The target is a bacterial CheW-like domain-containing protein: MDAAKTFDVLLFTSGDYLWGVDVHFINSVKWGVGSSEFIPLKNQTVKSILGVPSRFGLKLGEAIIPVVPFVGNNDPFGYDSFQGAVIFFREVPEPFGLLADQINGTESLMIREQIRPVPLHLKRVFSGKNIWAIAEAEGGLAYLFEPVYEPEKNKSHADHKKLPE

The starting nanobody, numbered sequentially along its chain: QVQLVESGGGLVQAGGSLRLSCAASGFSIRHYFVHWYRQAPGKEREWVAAIEVFLGSTHYADSVKGRFTISRDNAKNTVYLQMNSLKPEDTAVYYCNVNRYSGGDSTISYWGQGTQVTVSA

Folding the sequences together gives this model.
Amino acid sequence: MDAAKTFDVLLFTSGDYLWGVDVHFINSVKWGVGSSEFIPLKNQTVKSILGVPSRFGLKLGEAIIPVVPFVGNNDPFGYDSFQGAVIFFREVPEPFGLLADQINGTESLMIREQIRPVPLHLKRVFSGKNIWAIAEAEGGLAYLFEPVYEPEKNKSHADHKKLPE
Amino acid sequence: QVQLVESGGGLVQAGGSLRLSCAASGFSIRHYFVHWYRQAPGKEREWVAAIEVFLGSTHYADSVKGRFTISRDNAKNTVYLQMNSLKPEDTAVYYCNVNRYSGGDSTISYWGQGTQVTVSA
Repeated sequence: MDAAKTFDVLLFTSGDYLWGVDVHFINSVKWGVGSSEFIPLKNQTVKSILGVPSRFGLKLGEAIIPVVPFVGNNDPFGYDSFQGAVIFFREVPEPFGLLADQINGTESLMIREQIRPVPLHLKRVFSGKNIWAIAEAEGGLAYLFEPVYEPEKNKSHADHKKLPE
Repeated sequence: QVQLVESGGGLVQAGGSLRLSCAASGFSIRHYFVHWYRQAPGKEREWVAAIEVFLGSTHYADSVKGRFTISRDNAKNTVYLQMNSLKPEDTAVYYCNVNRYSGGDSTISYWGQGTQVTVSA
């Protein structure tokens, strides 16, 4: 281990971009996932960093875990077309899986040498992705995000956690 | 220098077991996917199993699920393939591959020389 502060990230590809997330948040990864493995969910809005309702889940052990797209596209849950990977998160309010095109391994990032602040315009472009930095990773520039649940996102009126203002 | 060395192959009767090892030197495998492939005479190379070494997540080909188990020992920089209930159809040269990507080949890919597994009827 070097003398500088580091942290380990999982790298993955989604929507022609390289992304990274602290391995601390990750429960497990699954790859080689095709659309035939998706299980329809009944009319449920799953809280996620994306605010996107999940219409499908995947089995993880005994549980069916909602999955959501990361980089938006026209039909990320098309039964005939998805082939990729899923990142299952822990240390989040509700378990969920994030769809990825490919898992690109892990890397120990040296904070002072490899991590840069996010330019303001990129924060606006990716505002729903909760990015906090960019990194000079082995495969190129990676956008680092946290898979935390966005507070103050739209919730059903039956859930008033937002209202204790 | 980077090296991958497979070991543990041999001749075994059907129904028997073998444990293959893939030992890496010159780099740490902890940030990589480690795959096992096999190639029988006259056939194309076939993917068998993989592990994402950091998290320990595993994936298996349907033909080996329930019979083969991939694992790692980070202290020894080594990945194992425990093969149980072996069948003659498992006869092949088994190759270890270290790769950054879940989906297969990347620009950074290392291969071992292979170890022969022969399962007699």

Every structure and binding outcome here comes from prediction, not measurement.

Problem: What happens when the binder's CDR2 takes E52I and F54L?

Solution: The pair is predicted to be harmful. Position 52 keeps target W31 but loses V29, while position 54 keeps target D8 and T106 but loses V23. Binder L55 also shifts from target I26 and V29 to V23. Neither substitution can be blamed alone, and the starting design remains the incumbent, the best so far.

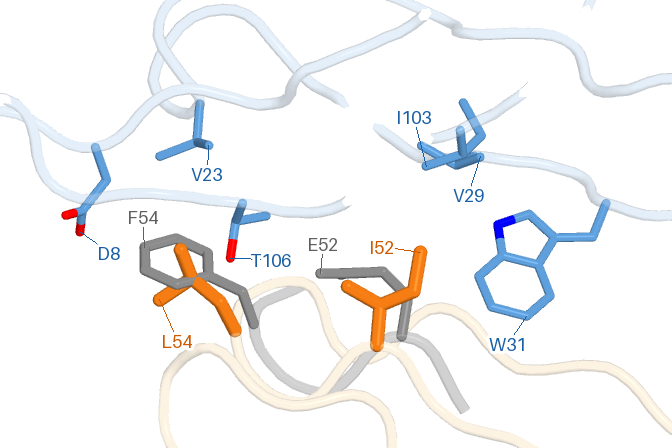
E52I and F54L near target V23, V29 and W31, with old side chains gray, new ones orange and target residues blue. In every panel, a dashed line is a polar contact in that particular model; the text counts only contacts that most of the models share.

Problem: How do S57N and T58I, further along CDR2, fare?

Solution: They are predicted to be very harmful. S57 rested against target V29 and hydrogen-bonded to its backbone, whereas T58 had no stable contact. The candidate cannot be placed reliably, so its contacts are unknown.

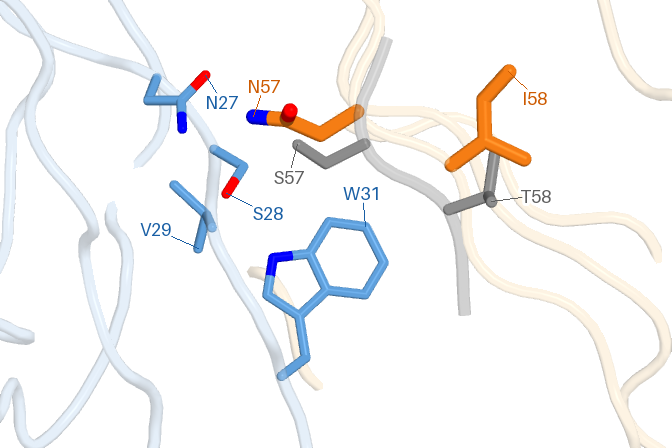
S57N and T58I near target S28, V29 and W31.

Problem: Suppose we combine F33W in CDR1 with I51D in CDR2?

Solution: Great harm is predicted, and the binding pose becomes uncertain. F33 lay against target W31 and I103, and I51 only grazed W31. A larger ring may crowd that patch, or the new charge may disturb the nanobody's own packing.

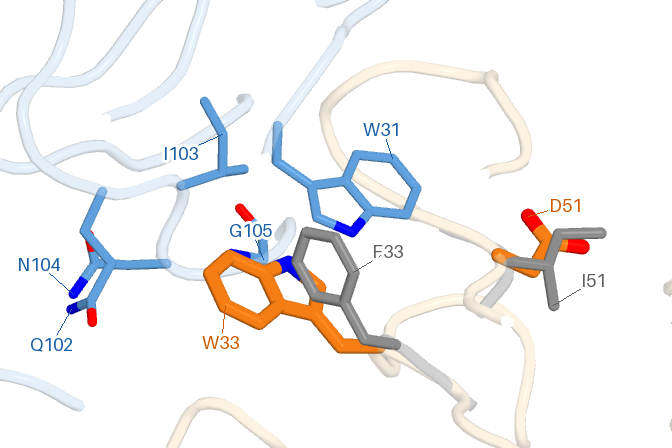
F33W and I51D, overlaid on the earlier pose, near target W31 and I103.

Problem: What does T58P do alone?

Solution: It is predicted to be harmful. Neither residue touches the target consistently, so contacts do not explain this. Proline might strain the neighboring backbone.

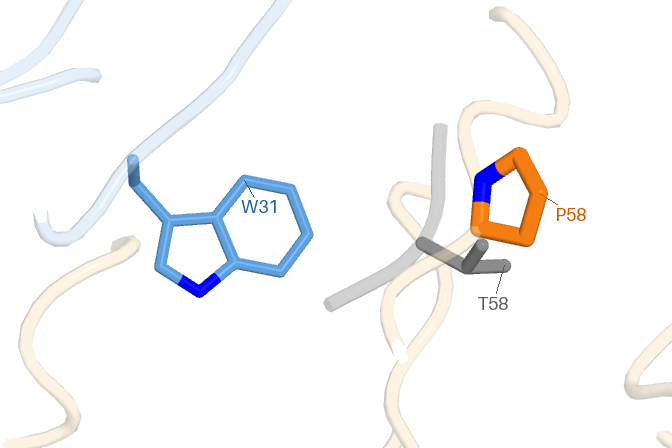
T58P with target W31.

Problem: In CDR3, what follows from Y101I?

Solution: This candidate is predicted to be very harmful. Y101 lay against target Q102 and N104, and with isoleucine no dependable pose emerges. A branched, purely nonpolar side chain may suit those amides poorly.

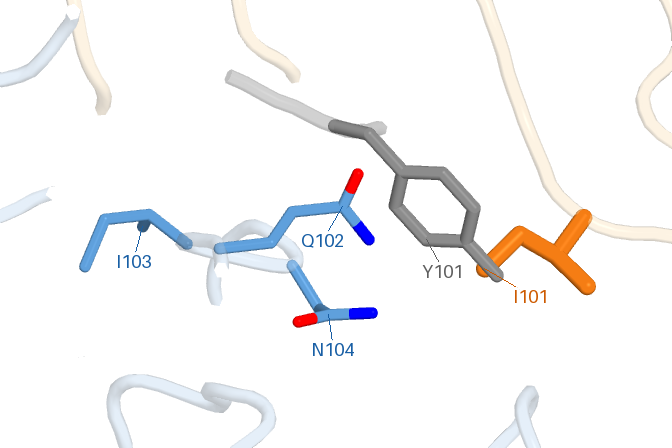
Y101I, overlaid on the earlier pose, near target Q102 and N104.

Problem: What if E52D keeps the charge but shortens the side chain?

Solution: The substitution is predicted to be very harmful. E52 packed against target V29 and W31, while the candidate has no trustworthy placement. Aspartate perhaps brings charge to this hydrophobic patch with too little carbon to pack there.

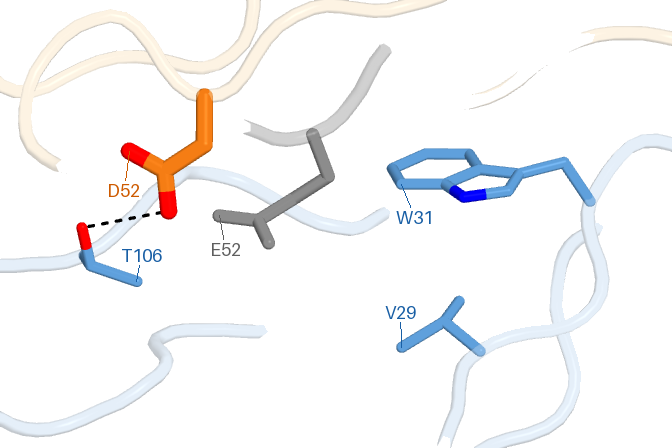
E52D near target V29 and W31.

Problem: And E52L at the same position?

Solution: Leucine is predicted to be helpful, and joins the incumbent. It keeps the contact with target W31, although both it and binder L55 lose target V29. The likely benefit is a nonpolar side chain in place of a carboxylate beside the tryptophan. The earlier isoleucine differed in shape and came with a second substitution.

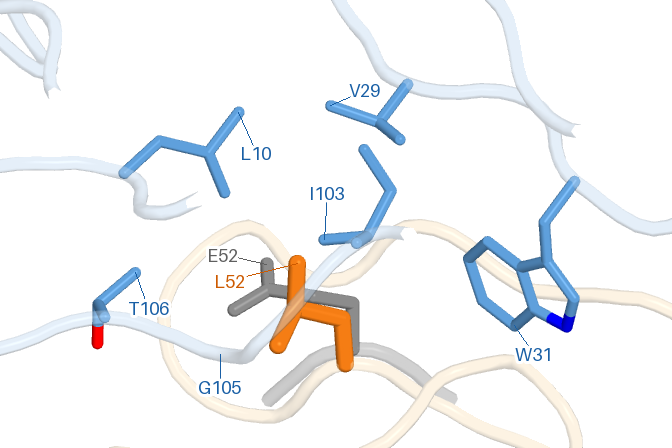
E52L near target V29, W31 and I103.

Problem: With L52 in place, what do R100K and S102F do in CDR3?

Solution: Together they are predicted to be very harmful. K100 retains the salt bridge to target E138 and the hydrogen bond to T106, but loses bonds to N104 and G105. F102 still touches target W31 and pairs backbones with I103, but lacks serine's hydroxyl bond to that residue. Either loss could matter.

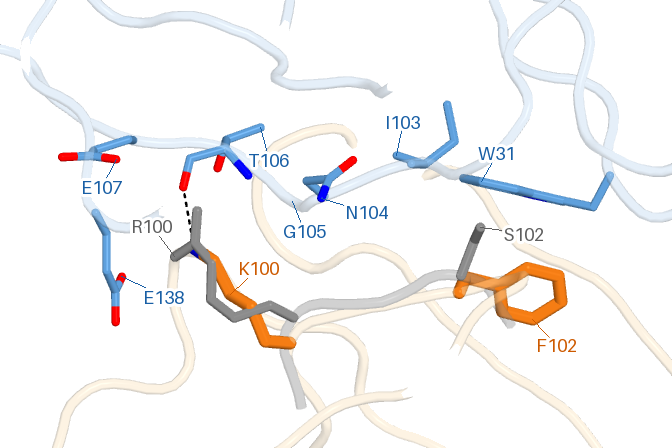
R100K and S102F near target W31, I103 and E138.

Problem: Back in CDR2, how about F54L with S57D?

Solution: The combination is predicted to be helpful, and both are carried forward. D57 preserves serine's contacts with target V29 and W31, including the bond to the V29 backbone, and adds S28. L54 gives up target V23, which binder L55 picks up. The broader contact at 57 may be responsible, but is not tested alone.

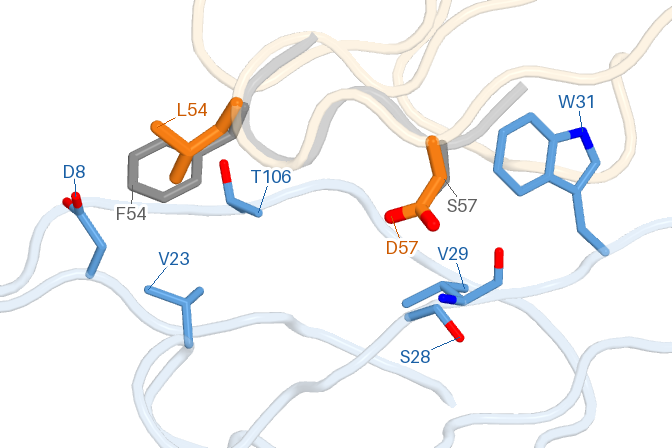
F54L and S57D near target D8, V23, S28 and V29.

Problem: What comes of S102F with G103R?

Solution: The prediction is that they are very harmful. F102 spreads onto target G84, A85 and Q102, and R103, replacing a glycine that only brushed Q102, bonds to the backbones of target Q83 and D101. Yet both hydrogen bonds from position 102 to target I103 vanish, and the new contacts apparently cannot compensate.

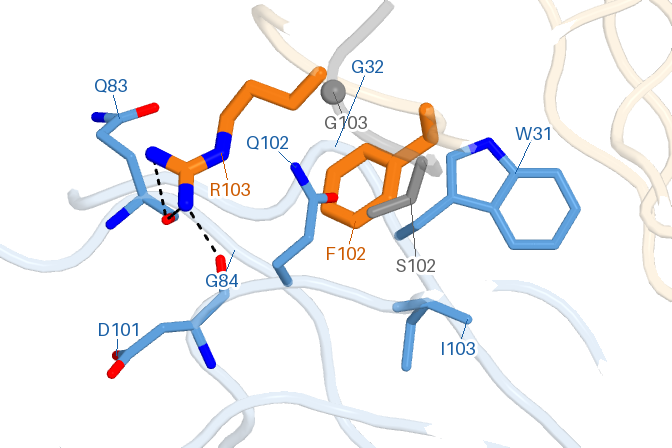
S102F and G103R near target Q83, D101 and I103.

Problem: How do R100K and S102F behave on the present incumbent?

Solution: Again they are predicted to be very harmful. Lysine keeps target E138 but loses arginine's salt bridge to E107 and its contacts with N104. F102 meets target W31 and G32 and keeps the backbone pairing with I103, without serine's side-chain bond.

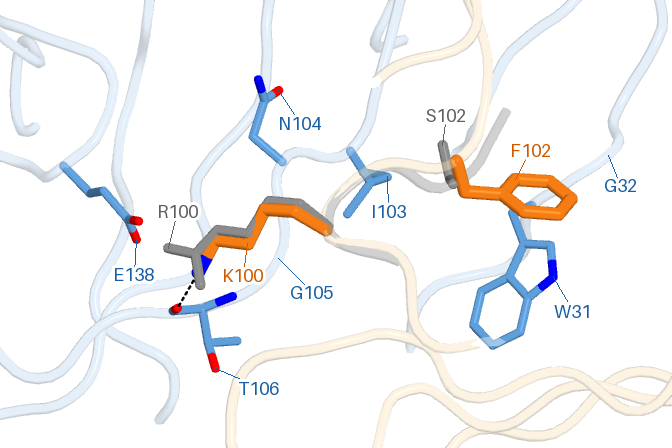
R100K and S102F near target G32, I103 and E138.

Problem: What is the effect of D57N, an amide for an acid?

Solution: It is predicted to be harmful. N57 still touches target S28 and W31 but loses both packing and hydrogen bonding with V29. Serine and aspartate each made that bond, so it may matter more than charge itself.

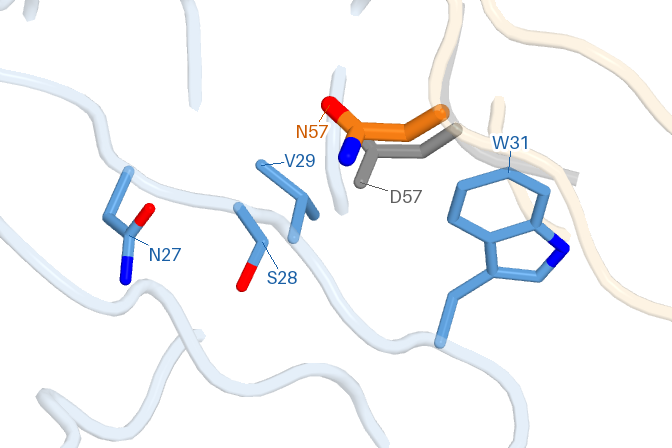
D57N near target S28, V29 and W31.

Problem: What does S102F do by itself?

Solution: Even alone, it is predicted to be very harmful. Serine packed against target W31 and I103 and held the I103 backbone with both its hydroxyl and its own backbone. Phenylalanine keeps only W31. This suggests a site for a small polar residue, and could account for the earlier pairs containing S102F.

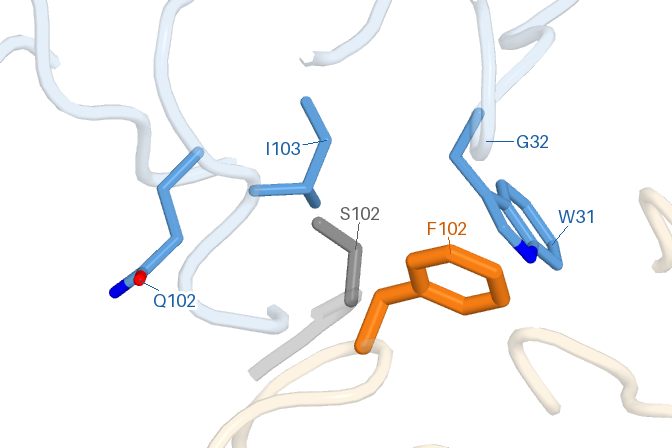
S102F near target W31 and I103.

Problem: And if S102F comes with T107I, also in CDR3?

Solution: Severe harm is still predicted. F102 touches target W31 and G32 but loses I103, and binder position 107 has no lasting target contact before or after.

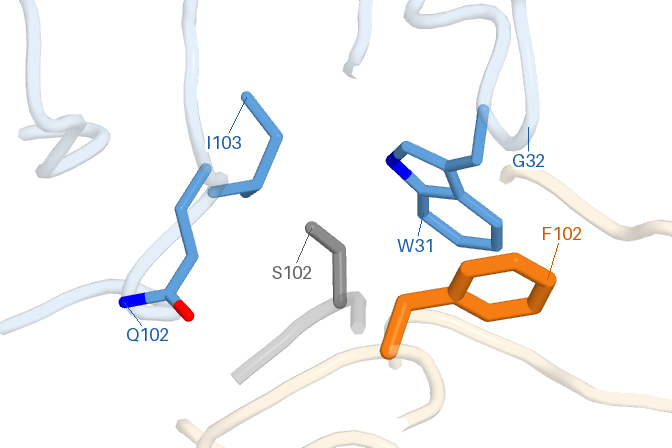
S102F near target W31, G32 and I103.

Problem: Where does R100K with G103R leave us?

Solution: This pair is predicted to be harmless, with no real gain, so the incumbent stays. K100 keeps hydrogen bonds to target G105 and T106, but loses the N104 bond and the salt bridges to E107 and E138. R103 adds bonds to the backbones of target Q83 and D101. Gains may offset losses, or both may matter little.

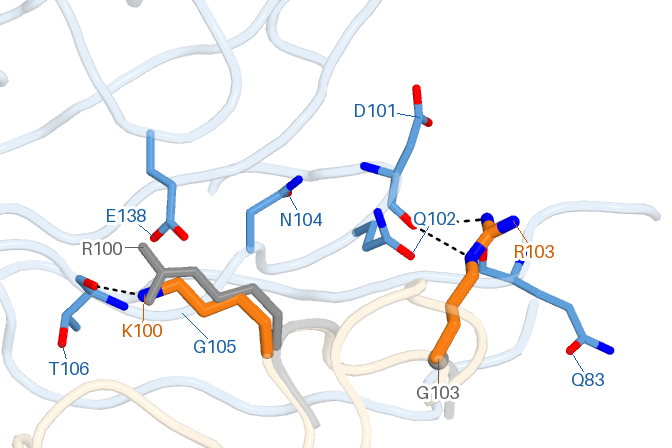
R100K and G103R near target Q83, D101, T106 and E138.

Problem: What about D57S together with S102F?

Solution: These are predicted to be very harmful. Both positions are left touching only target W31, with 57 losing S28 and V29, and 102 losing I103. A new bond from binder H31 to the target E107 backbone seems insufficient to compensate.

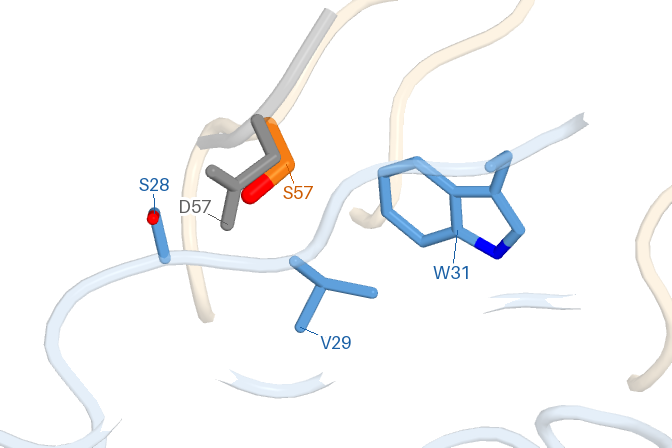
D57S near target S28, V29 and W31.

Problem: What happens with L54Y in CDR2 and Y101D in CDR3?

Solution: They are predicted to be helpful, and the candidate becomes the incumbent. Y54 keeps leucine's contacts, regains target V23 and hydrogen-bonds to D8. Binder D101 hydrogen-bonds to target Q102 and N104, where tyrosine only packed. Elsewhere, binder I108 reaches target E138, while binder L55 leaves V23 and I26. Better polar pairing plausibly explains the gain, though the credit cannot be divided.

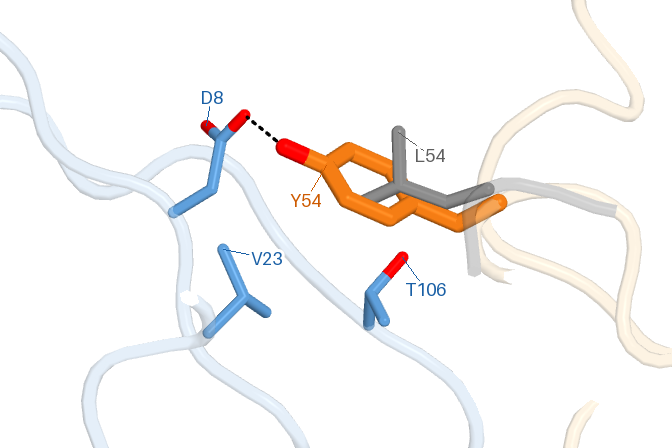
L54Y near target D8, V23 and T106.

The best design overall carries E52L, F54Y, S57D and Y101D. Its interface is confidently modelled, and it is predicted to bind far better than the start.

Its sequence: QVQLVESGGGLVQAGGSLRLSCAASGFSIRHYFVHWYRQAPGKEREWVAAILVYLGDTHYADSVKGRFTISRDNAKNTVYLQMNSLKPEDTAVYYCNVNRDSGGDSTISYWGQGTQVTVSA

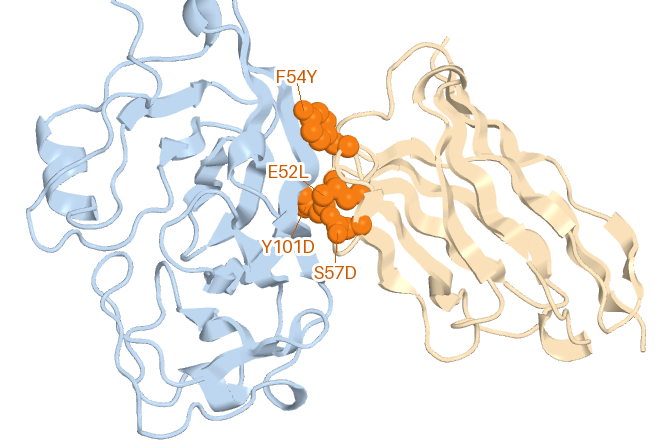
The final complex, with the target pale blue, the binder pale orange and side chains that differ from the start as orange spheres.

What, then, does this target want? The predictions favor a binder that hydrogen-bonds along the target strand from I103 to T106, using binder H31, R100 and S102. The clearest preference is for small, hydroxyl-bearing serine over phenylalanine at 102. Binder R30 and R100 form salt bridges with target D8 and E138, although lysine at 100 is tolerated alongside G103R.

Around target W31, the favored design places binder F33, H59 and a nonpolar leucine at 52, with aspartate at 57 reaching the target V29 backbone. The predictions also favor, as a pair, tyrosine at 54 for target D8 and V23, and aspartate at 101 for the amides of target Q102 and N104.

They disfavor phenylalanine at 102 in every combination tried, as well as aspartate at 52, asparagine at 57, proline at 58, isoleucine at 101, and F33W with I51D. Extra packing appears to be a poor trade for hydrogen bonds to the target I103 backbone.